# Shaping a minibinder for a Microvirgula DUF488 protein

The target is a DUF488 domain-containing protein from Microvirgula.

Target sequence: MSDCHIVSARVYAPADWPAGHRVLVDRLWPRGVRKAALEGVEWNRAVAPSTGLRQAWHAGELDPRGFALAYCNELAAAPDGWRPLLAGLARGETLVLLTAVRDVAHSHVPVLEQFLRARLAMPGDALASPVCYAPELDGKRRD

Starting binder sequence: NEKEKEEVFDLFDELLEILDELIDKHSKKKKKNKKIYKELFNLYDKAAEYTTELQFDKVDVDEYKKKAKKIEKLIKKVIKKLQ

Computed backbone of the complex, before any changes:
Amino acid sequence: MSDCHIVSARVYAPADWPAGHRVLVDRLWPRGVRKAALEGVEWNRAVAPSTGLRQAWHAGELDPRGFALAYCNELAAAPDGWRPLLAGLARGETLVLLTAVRDVAHSHVPVLEQFLRARLAMPGDALASPVCYAPELDGKRRD
Amino acid sequence: NEKEKEEVFDLFDELLEILDELIDKHSKKKKKNKKIYKELFNLYDKAAEYTTELQFDKVDVDEYKKKAKKIEKLIKKVIKKLQ
């Protein structure tokens, strides 16, 4: 399969969750969500943006490109969180990225998705530079 | 017990709601309120970390009630700085 199967959804809409390996990619527990509601979801805090990066983003210290670059650098520096996700994708498993963020299209999720797709396109242990694209701003997110 | 954990979870959920509203309200005036904005985000992260810890089975619920009260006091101090 030349295309990887990465999809995203909000953690608050479980009826909309596709089948697959469901991974919550936020550092913090979703507000108002009980533990039972996330049964069967892997919580992978290691792939979420750092506290410092989140704070800089919310303070307006970064534009979308600056955020995406900094976040990709964090991901590249700490591969233990996402290497298992690549292994599943390589086996043809669908990866479902869950987040509590209100505007998924303008969050860290598209950046993580593109990072993972770039890593699958460059097989082997030697990683090329992170592919740090701005989120798709005027198209659909869930293709 | 699970009933007490749910009560403490609800306390943190209320605090997180207040913090989310304050952060959103002040996000556009970053230069003027940079220190207060950072303080609000730190409180949000702390409260959310405690909510996270409540998801684990062996937590001392009374300690988390105290943590919620402490965060509430800190929120009130920040609100005074905004007035």
């Amino acid at each position: 399969m030349s295309d990887c199967h990465i999809v995203s959804a909000r953690v608050y809409a479980p009826a909309d969750w596709p089948a697959g390996h469901r991974v919550l990619v936020d550092r913090l527990w979703p507000r108002g969500v009980r533990k039972a509601a996330l049964e069967g979801v892997e919580w992978n805090r290691a792939v979420a943006p750092s506290t410092g990066l989140r704070q800089a983003w919310h303070a307006g210290e970064l534009d979308p490109r600056g955020f995406a670059l900094a976040y990709c650098n964090e991901l590249a520096a700490a591969p233990d969180g996402w290497r298992p996700l690549l292994a599943g994708l390589a086996r043809g498993e669908t990866l479902v990225l869950l987040t509590a963020v209100r505007d998924v299209a303008h969050s860290h999720v598209p950046v993580l998705e593109q990072f993972l797709r770039a890593r699958l396109a460059m097989p082997g242990d030697a990683l090329a530079s992170p592919v740090c694209y701005a989120p798709e701003l005027d198209g659909k997110r869930r293709d | 017990n699970e009933k007490e954990k749910e009560e403490v979870f609800d306390l943190f959920d209320e605090l997180l709601e207040i913090l989310d509203e304050l952060i959103d309200k002040h996000s556009k005036k970053k230069k003027k309120n940079k220190k207060i904005y950072k303080e609000l985000f730190n409180l949000y992260d702390k409260a959310a970390e405690y909510t996270t810890e409540l998801q684990f089975d062996k937590v001392d619920v009374d300690e988390y009630k105290k943590k919620a009260k402490k965060i509430e006091k800190l929120i009130k101090k920040v609100i005074k700085k905004l007035q």

All structures and outcomes here are computed rather than measured, with each effect drawn from a comparison of predicted interfaces.

## 1. F41P

What does F41P, in the binder's second helix, do to the starting design? The modelled interaction gets weaker. Binder Phe41 lies against target Arg54, Gln55 and His58, whereas the mutant cannot be placed reliably. Proline removes the aromatic ring and tends to kink helices, and either effect could be responsible.

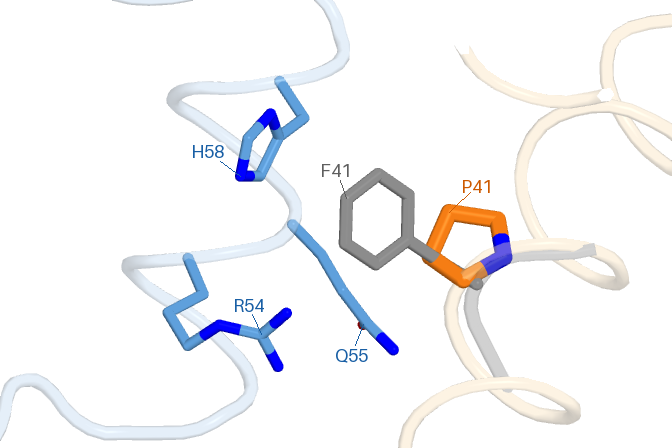
F41P overlaid on the earlier pose, with the old side chain gray, the new one orange, and target Arg54, Gln55 and His58 blue. Here and below, any dashes link polar atoms that lie close in one sampled model; the description keeps to bonds found in a majority of the models.

## 2. L16H + D45F

How does the binder fare with L16H + D45F, one change in each of its first two helices? The pair weakens the modelled interaction and leaves the pose uncertain. Binder Leu16 originally rests on target Arg31, and binder Asp45 forms a salt bridge with target Arg54. Phenylalanine cannot keep that charge pair, a likely cost, though the histidine may also contribute.

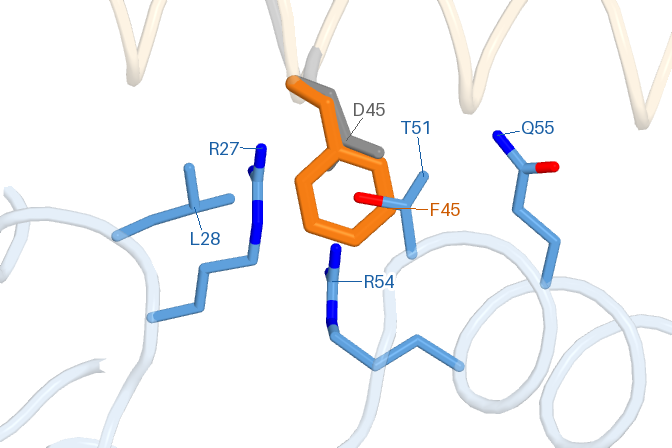
D45F overlaid on the earlier pose, near target Arg27, Leu28, Thr51, Arg54 and Gln55.

## 3. E17A + K30P

What follows from E17A + K30P, which trims a first-helix side chain and puts proline in a loop? The modelled interaction stays about the same, and the starting design is retained. Binder residue 17 only grazes target Arg31 in either form, and binder residue 30 has no lasting partner, which may explain the tolerance. Binder Asp20 stops packing against target Arg31, without an evident net cost.

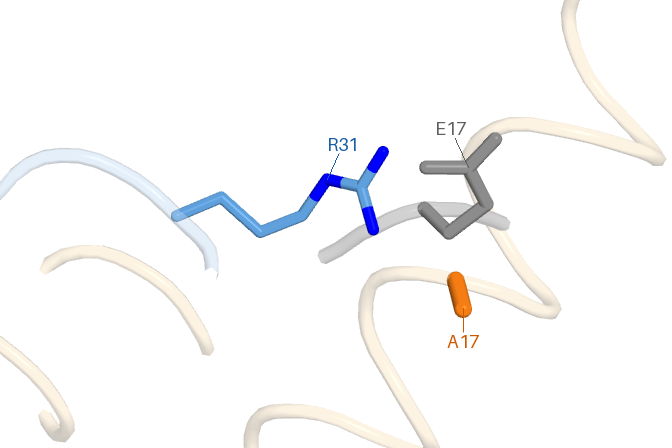
E17A beside target Arg31.

## 4. F41M

What happens when F41M exchanges a ring for a flexible hydrophobic chain? The modelled interaction gets weaker, and no dependable pose emerges. Methionine suits helices, so the likelier problem is its fit against target Arg54, Gln55 and His58, where the ring lay. Hydrophobic character alone seems insufficient here.

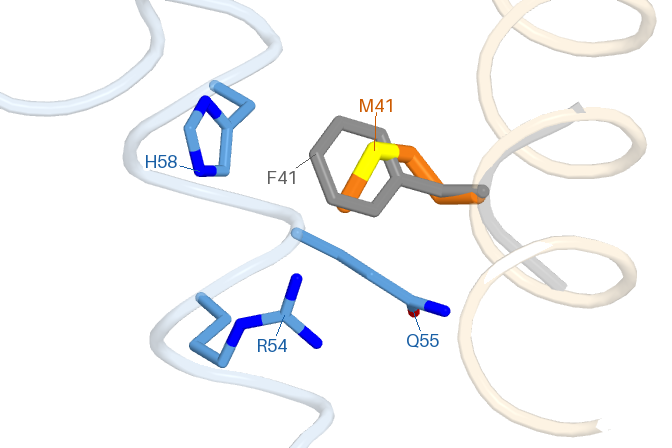
F41M superimposed on the earlier pose, with target Arg54, Gln55 and His58.

## 5. A48V

How does the extra bulk of A48V affect the second helix? It makes the modelled interaction weaker. Binder Ala48 sits against target Leu28, and with valine the binder's placement becomes unclear. Valine branches right beside the backbone, so it may crowd a spot better suited to a small residue.

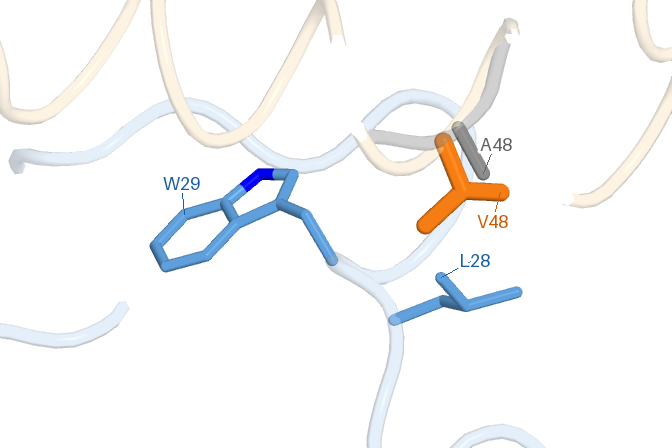
A48V set onto the earlier pose, beside target Leu28 and Trp29.

## 6. F41L + T51N

What comes of F41L + T51N, both in the second helix? The modelled interaction gets stronger, and this mutant becomes the best design so far. Of the ring's three partners, binder Leu41 keeps only target His58, while binder Asn51 gives up threonine's faint touch on target Trp29.

Elsewhere, binder Lys38 gains a salt bridge to target Glu61, binder Phe56 meets target Trp29, and binder Gln55 hydrogen-bonds to the backbone of target Val33. Some contacts go, including the bond from binder Thr52 to the backbone of target Trp29. The helix may be seating itself more favorably, but neither change can be credited alone.

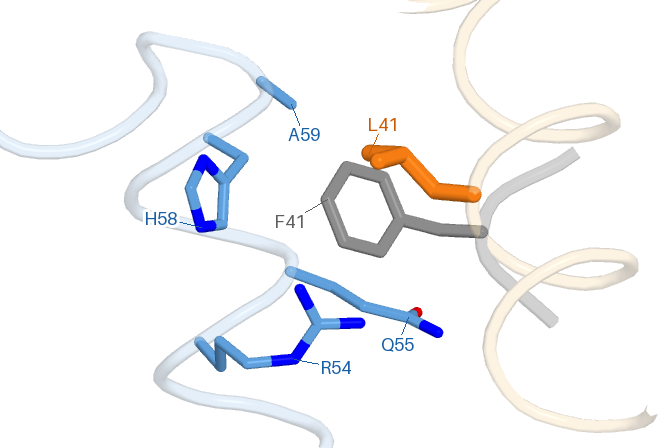
F41L among target Arg54, Gln55, His58 and Ala59.

## 7. E17D + Q55N

What if E17D + Q55N shortens two binder side chains while keeping their chemistry? The modelled interaction becomes much weaker, with no trustworthy pose. In the best design so far, binder Glu17 leans on target Arg31, while binder Gln55 lies against target Arg34 and hydrogen-bonds to the target backbone at Val33 and Lys35. Such bonds depend on reach, so asparagine may fall short, although its effect is not isolated.

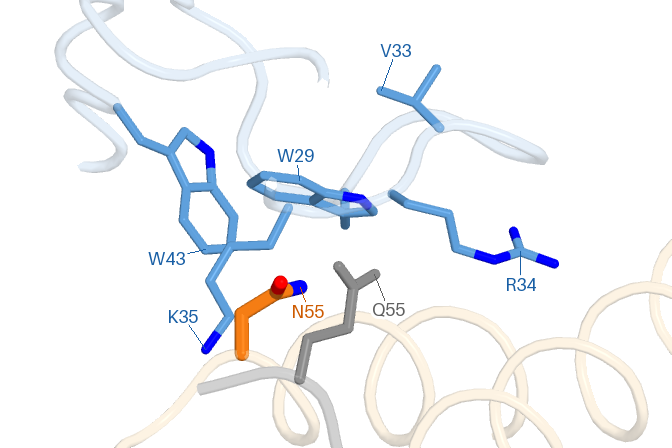
Binder Q55N with target Trp29, Val33, Arg34, Lys35 and Trp43.

## 8. L16F + L41K

Where does L16F + L41K, replacing two leucines, take the design? The modelled interaction is far weaker, and the binder's position is unresolved. The leucines had touched target Arg31 and His58, respectively. A rigid ring may fit poorly at the first site, and lysine may bring an unwelcome positive charge near target Arg54 at the second.

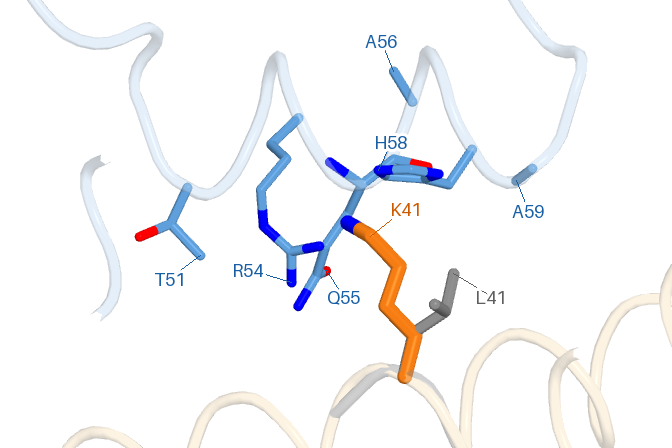
L41K overlaid on the earlier pose, near target Arg54, Gln55, His58 and Ala59.

## 9. L16I + F56Y

How much do the conservative changes L16I + F56Y matter? They weaken the modelled interaction greatly. Binder Leu16 had contacted target Arg31, and binder Phe56 had nestled among target Trp29, Lys35 and Trp43. Tyrosine's hydroxyl may be hard to accommodate, or isoleucine's branching may spoil the fit, but the mutant offers no reliable pose to check.

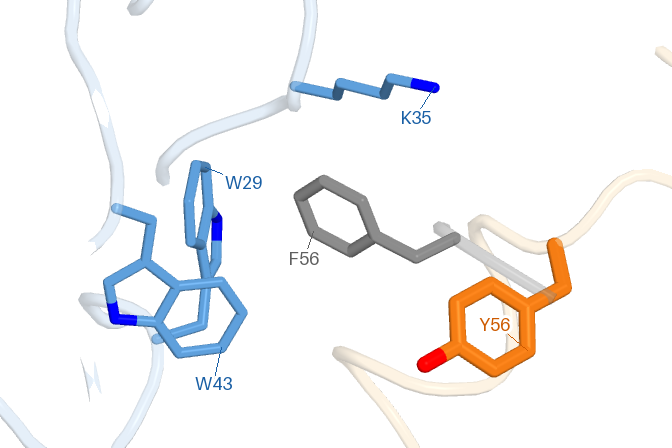
F56Y superimposed on the earlier pose, among target Trp29, Lys35 and Trp43.

## 10. Y37I + F56Y

And what of Y37I + F56Y, toward opposite ends of the second helix? Again the modelled interaction gets much weaker, and the pose is uncertain. Binder Tyr37 had rested on target Ala59 and hydrogen-bonded to the backbone of target His58, a bond isoleucine's side chain cannot make. F56Y now appears in two large losses, which casts suspicion on it without proving it responsible.

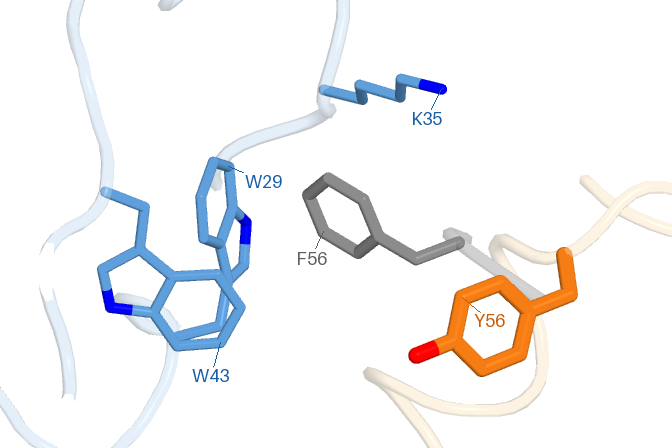
F56Y from this mutant on the earlier pose, with target Trp29, Lys35 and Trp43.

## 11. E6F + L41I

What results from E6F + L41I, a ring early in the first helix and a leucine isomer in the second? The modelled interaction weakens sharply, leaving no clear placement. Phenylalanine cannot maintain the salt bridge from binder Glu6 to target Arg34, and isoleucine alters the shape presented to target His58. Either could account for the decline.

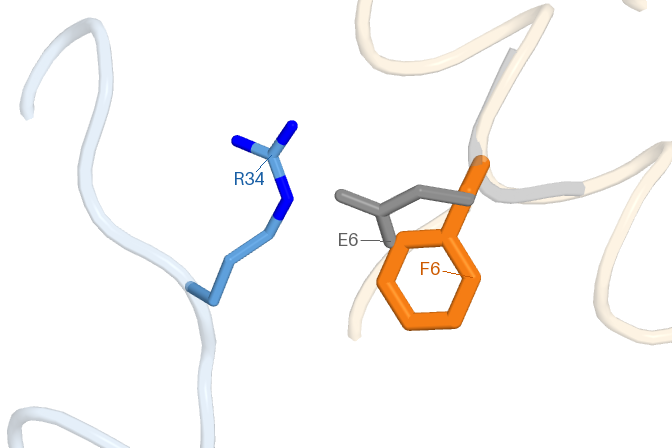
E6F set onto the earlier pose, next to target Arg34.

## 12. F9Y + T52V

Which way does F9Y + T52V move things, adding one hydroxyl and removing another? The modelled interaction gets weaker, even though both residues gain contacts. Binder Tyr9 stays on target Arg34 and adds a hydrogen bond to the backbone of target Val33, while binder Val52 keeps target Trp43 and adds target Trp29.

However, binder Gln55 loses its own bond to target Val33, and binder Ala48 leaves target Leu28. The local gains may come at the expense of more useful contacts.

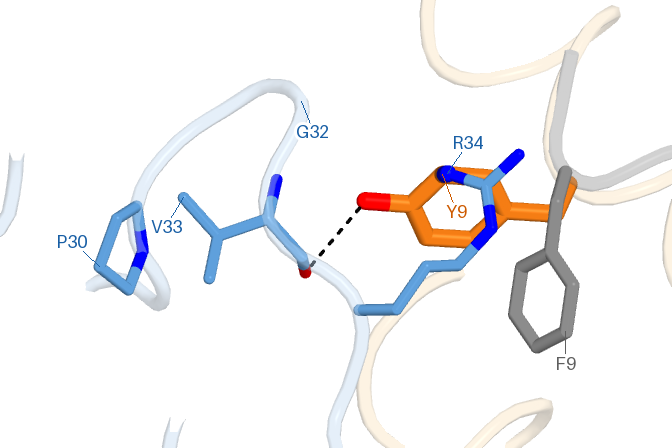
F9Y alongside target Pro30, Gly32, Val33 and Arg34.

## 13. F9I + E49H

How does the design respond to F9I + E49H? Its modelled interaction becomes far weaker, with no settled pose. Beforehand, Phe9 in the binder's first helix lies along target Arg34, and Glu49 in its second forms a salt bridge with target Arg45. Isoleucine lacks the flat face and histidine the negative charge, so both arginines may lose a suitable partner.

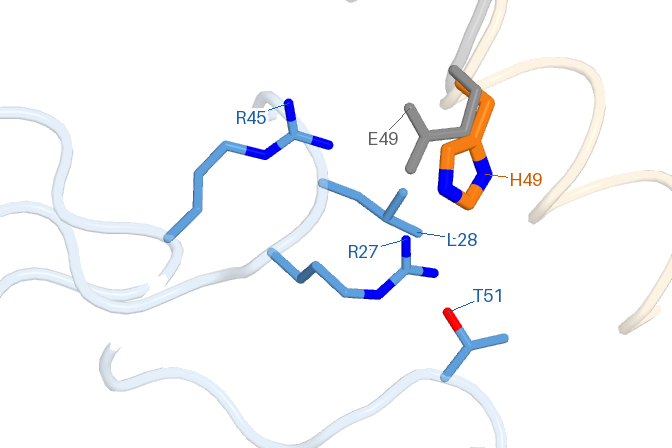
E49H near target Arg27, Leu28, Arg45 and Thr51.

## 14. D13V

What does D13V do by swapping a first-helix acid for a small hydrophobic residue? The modelled interaction gets much stronger, and the change is carried forward. Binder Asp13 had hydrogen-bonded to the backbone of target Gly32, whereas valine packs against that loop residue. Binder Asp20 also regains its packing against target Arg31, and binder Lys30 reaches target His58 and Ala59.

Glycine leaves the backbone open to close approach. Covering it with valine probably avoids the cost of stripping water from a charged group.

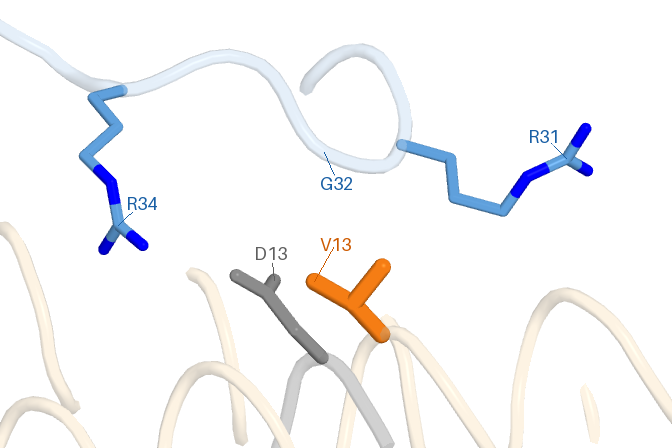
D13V facing target Arg31, Gly32 and Arg34.

## 15. E17K + A48S

What is the effect of E17K + A48S, a charge reversal and an added hydroxyl? The modelled interaction strengthens, so both join the best design so far. Binder residues 17 and 48 still touch target Arg31 and Leu28, respectively, and binder Asp20 loses its packing against target Arg31, so the contacts do not explain the gain. Serine is at least consistent with a preference for small residues at binder position 48.

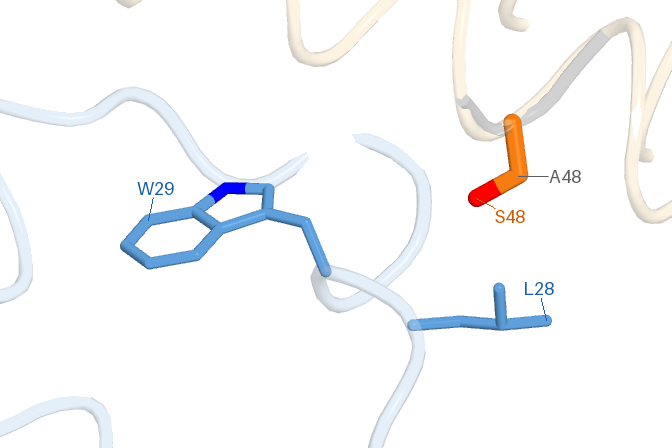
A48S beside target Leu28 and Trp29.

## 16. L16Y + Y37N + E49Y + F56V

What happens when L16Y + Y37N + E49Y + F56V redistributes the binder's aromatic rings? The modelled interaction gets much weaker, and the binder shifts on the target. Binder Tyr16 still touches target Arg31, but binder Asn37 lets go of target His58 and Ala59. Binder Tyr49 lies on target Leu28 in place of the salt bridge to target Arg45, and binder Val56 retains only target Trp43.

Binder Val13 also leaves target Gly32. New contacts, such as a hydrogen bond from binder Tyr44 to target Arg31, apparently fail to compensate.

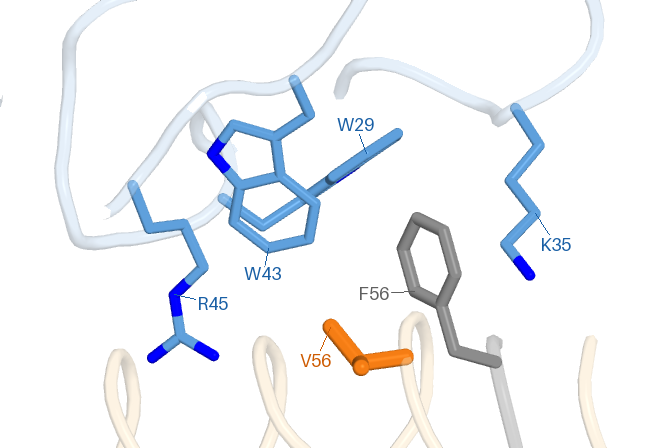
F56V with target Trp29, Lys35, Trp43 and Arg45.

## 17. I23K + D62K

How does I23K + D62K, adding lysines to the first and third helices, turn out? The modelled interaction is far weaker, although neither position has a steady target partner before or after. Binder Lys30 loses target His58 and Ala59, and binder Lys34 stops packing against target Glu61, while binder Leu16 and Thr52 gain contacts. The effect seems indirect, perhaps arising from disturbed packing or charge balance within the binder.

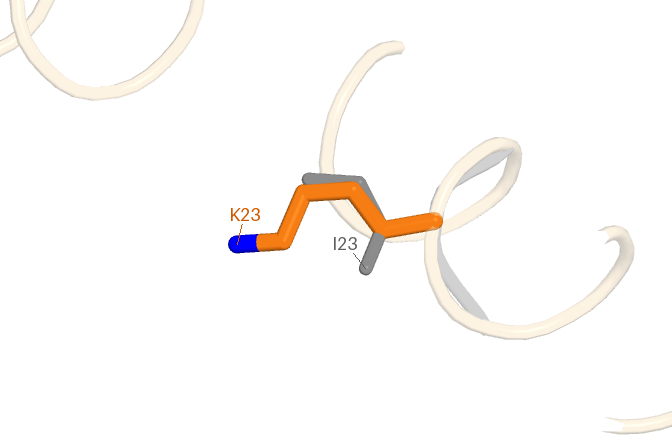
I23K with the old binder overlaid on the new pose and no target residue near enough to draw.

## 18. L16Q + Y37L + K38Y + K69E

What does L16Q + Y37L + K38Y + K69E, spread over all three helices, produce? The modelled interaction gets stronger, and all four changes are kept. Binder Tyr38 replaces lysine's salt bridge to target Glu61 with a hydrogen bond and spreads across target Gln55, Ala59 and Glu61. Binder Leu37 keeps target Ala59 but drops the bond to target His58. Binder Gln16 stays on target Arg31, and binder Glu69 makes no lasting target contact.

The tyrosine's broad surface may outweigh contacts lost by binder Lys30 and Lys34, though its share cannot be separated from the rest.

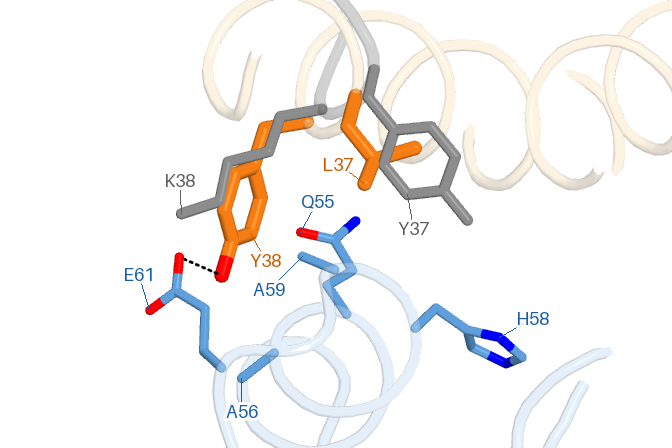
K38Y and Y37L against target Gln55, Ala56, His58, Ala59 and Glu61.

## What the target asks of a binder

The best design overall carries D13V + L16Q + E17K + Y37L + K38Y + F41L + A48S + T51N + K69E. Its modelled interaction is much stronger than the starting design's, and its interface is predicted with confidence.

Final binder sequence: NEKEKEEVFDLFVELQKILDELIDKHSKKKKKNKKILYELLNLYDKASEYNTELQFDKVDVDEYKKKAEKIEKLIKKVIKKLQ

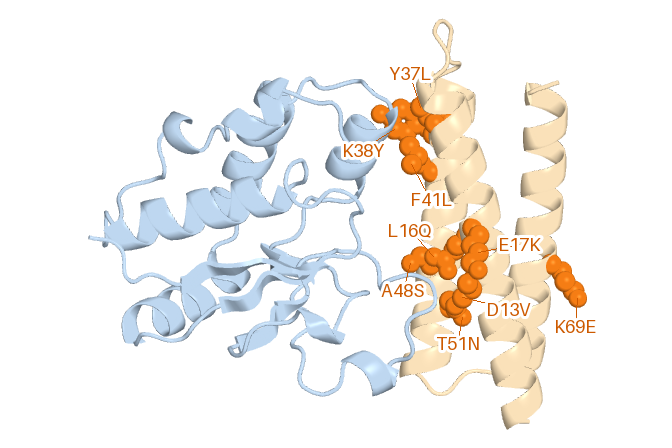
The final complex, with the target pale blue, the binder pale orange and side chains that differ from the start as orange spheres.

Along the target loop from Arg31 to Arg34, the predictions favor a hydrophobic center flanked by acids. Binder Phe9 and Val13 cover target Gly32, with the valine the only gain traced to a single change. Binder Glu6 and Asp10 pair with target Arg34, and binder Asp20 with target Arg31 and Arg102.

On the second helix, they favor binder Leu37, Tyr38 and Leu41 over the target surface from Gln55 to Glu61, and a small residue at binder position 48 against target Leu28. Acids at binder positions 45 and 49 meet target Arg54 and Arg45. Binder Gln55 has the reach to bond to the target backbone, and binder Phe56 supplies a plain aromatic ring for target Trp29, Lys35 and Trp43.

The predictions disfavor proline or methionine at binder position 41 and valine at 48. Less certainly, since these changes came in combinations, they argue against removing the binder's salt-bridging acids, shortening its Gln55, replacing its Phe9 or Phe56, putting a ring or isoleucine at its position 16, or adding lysines at its positions 23 and 62.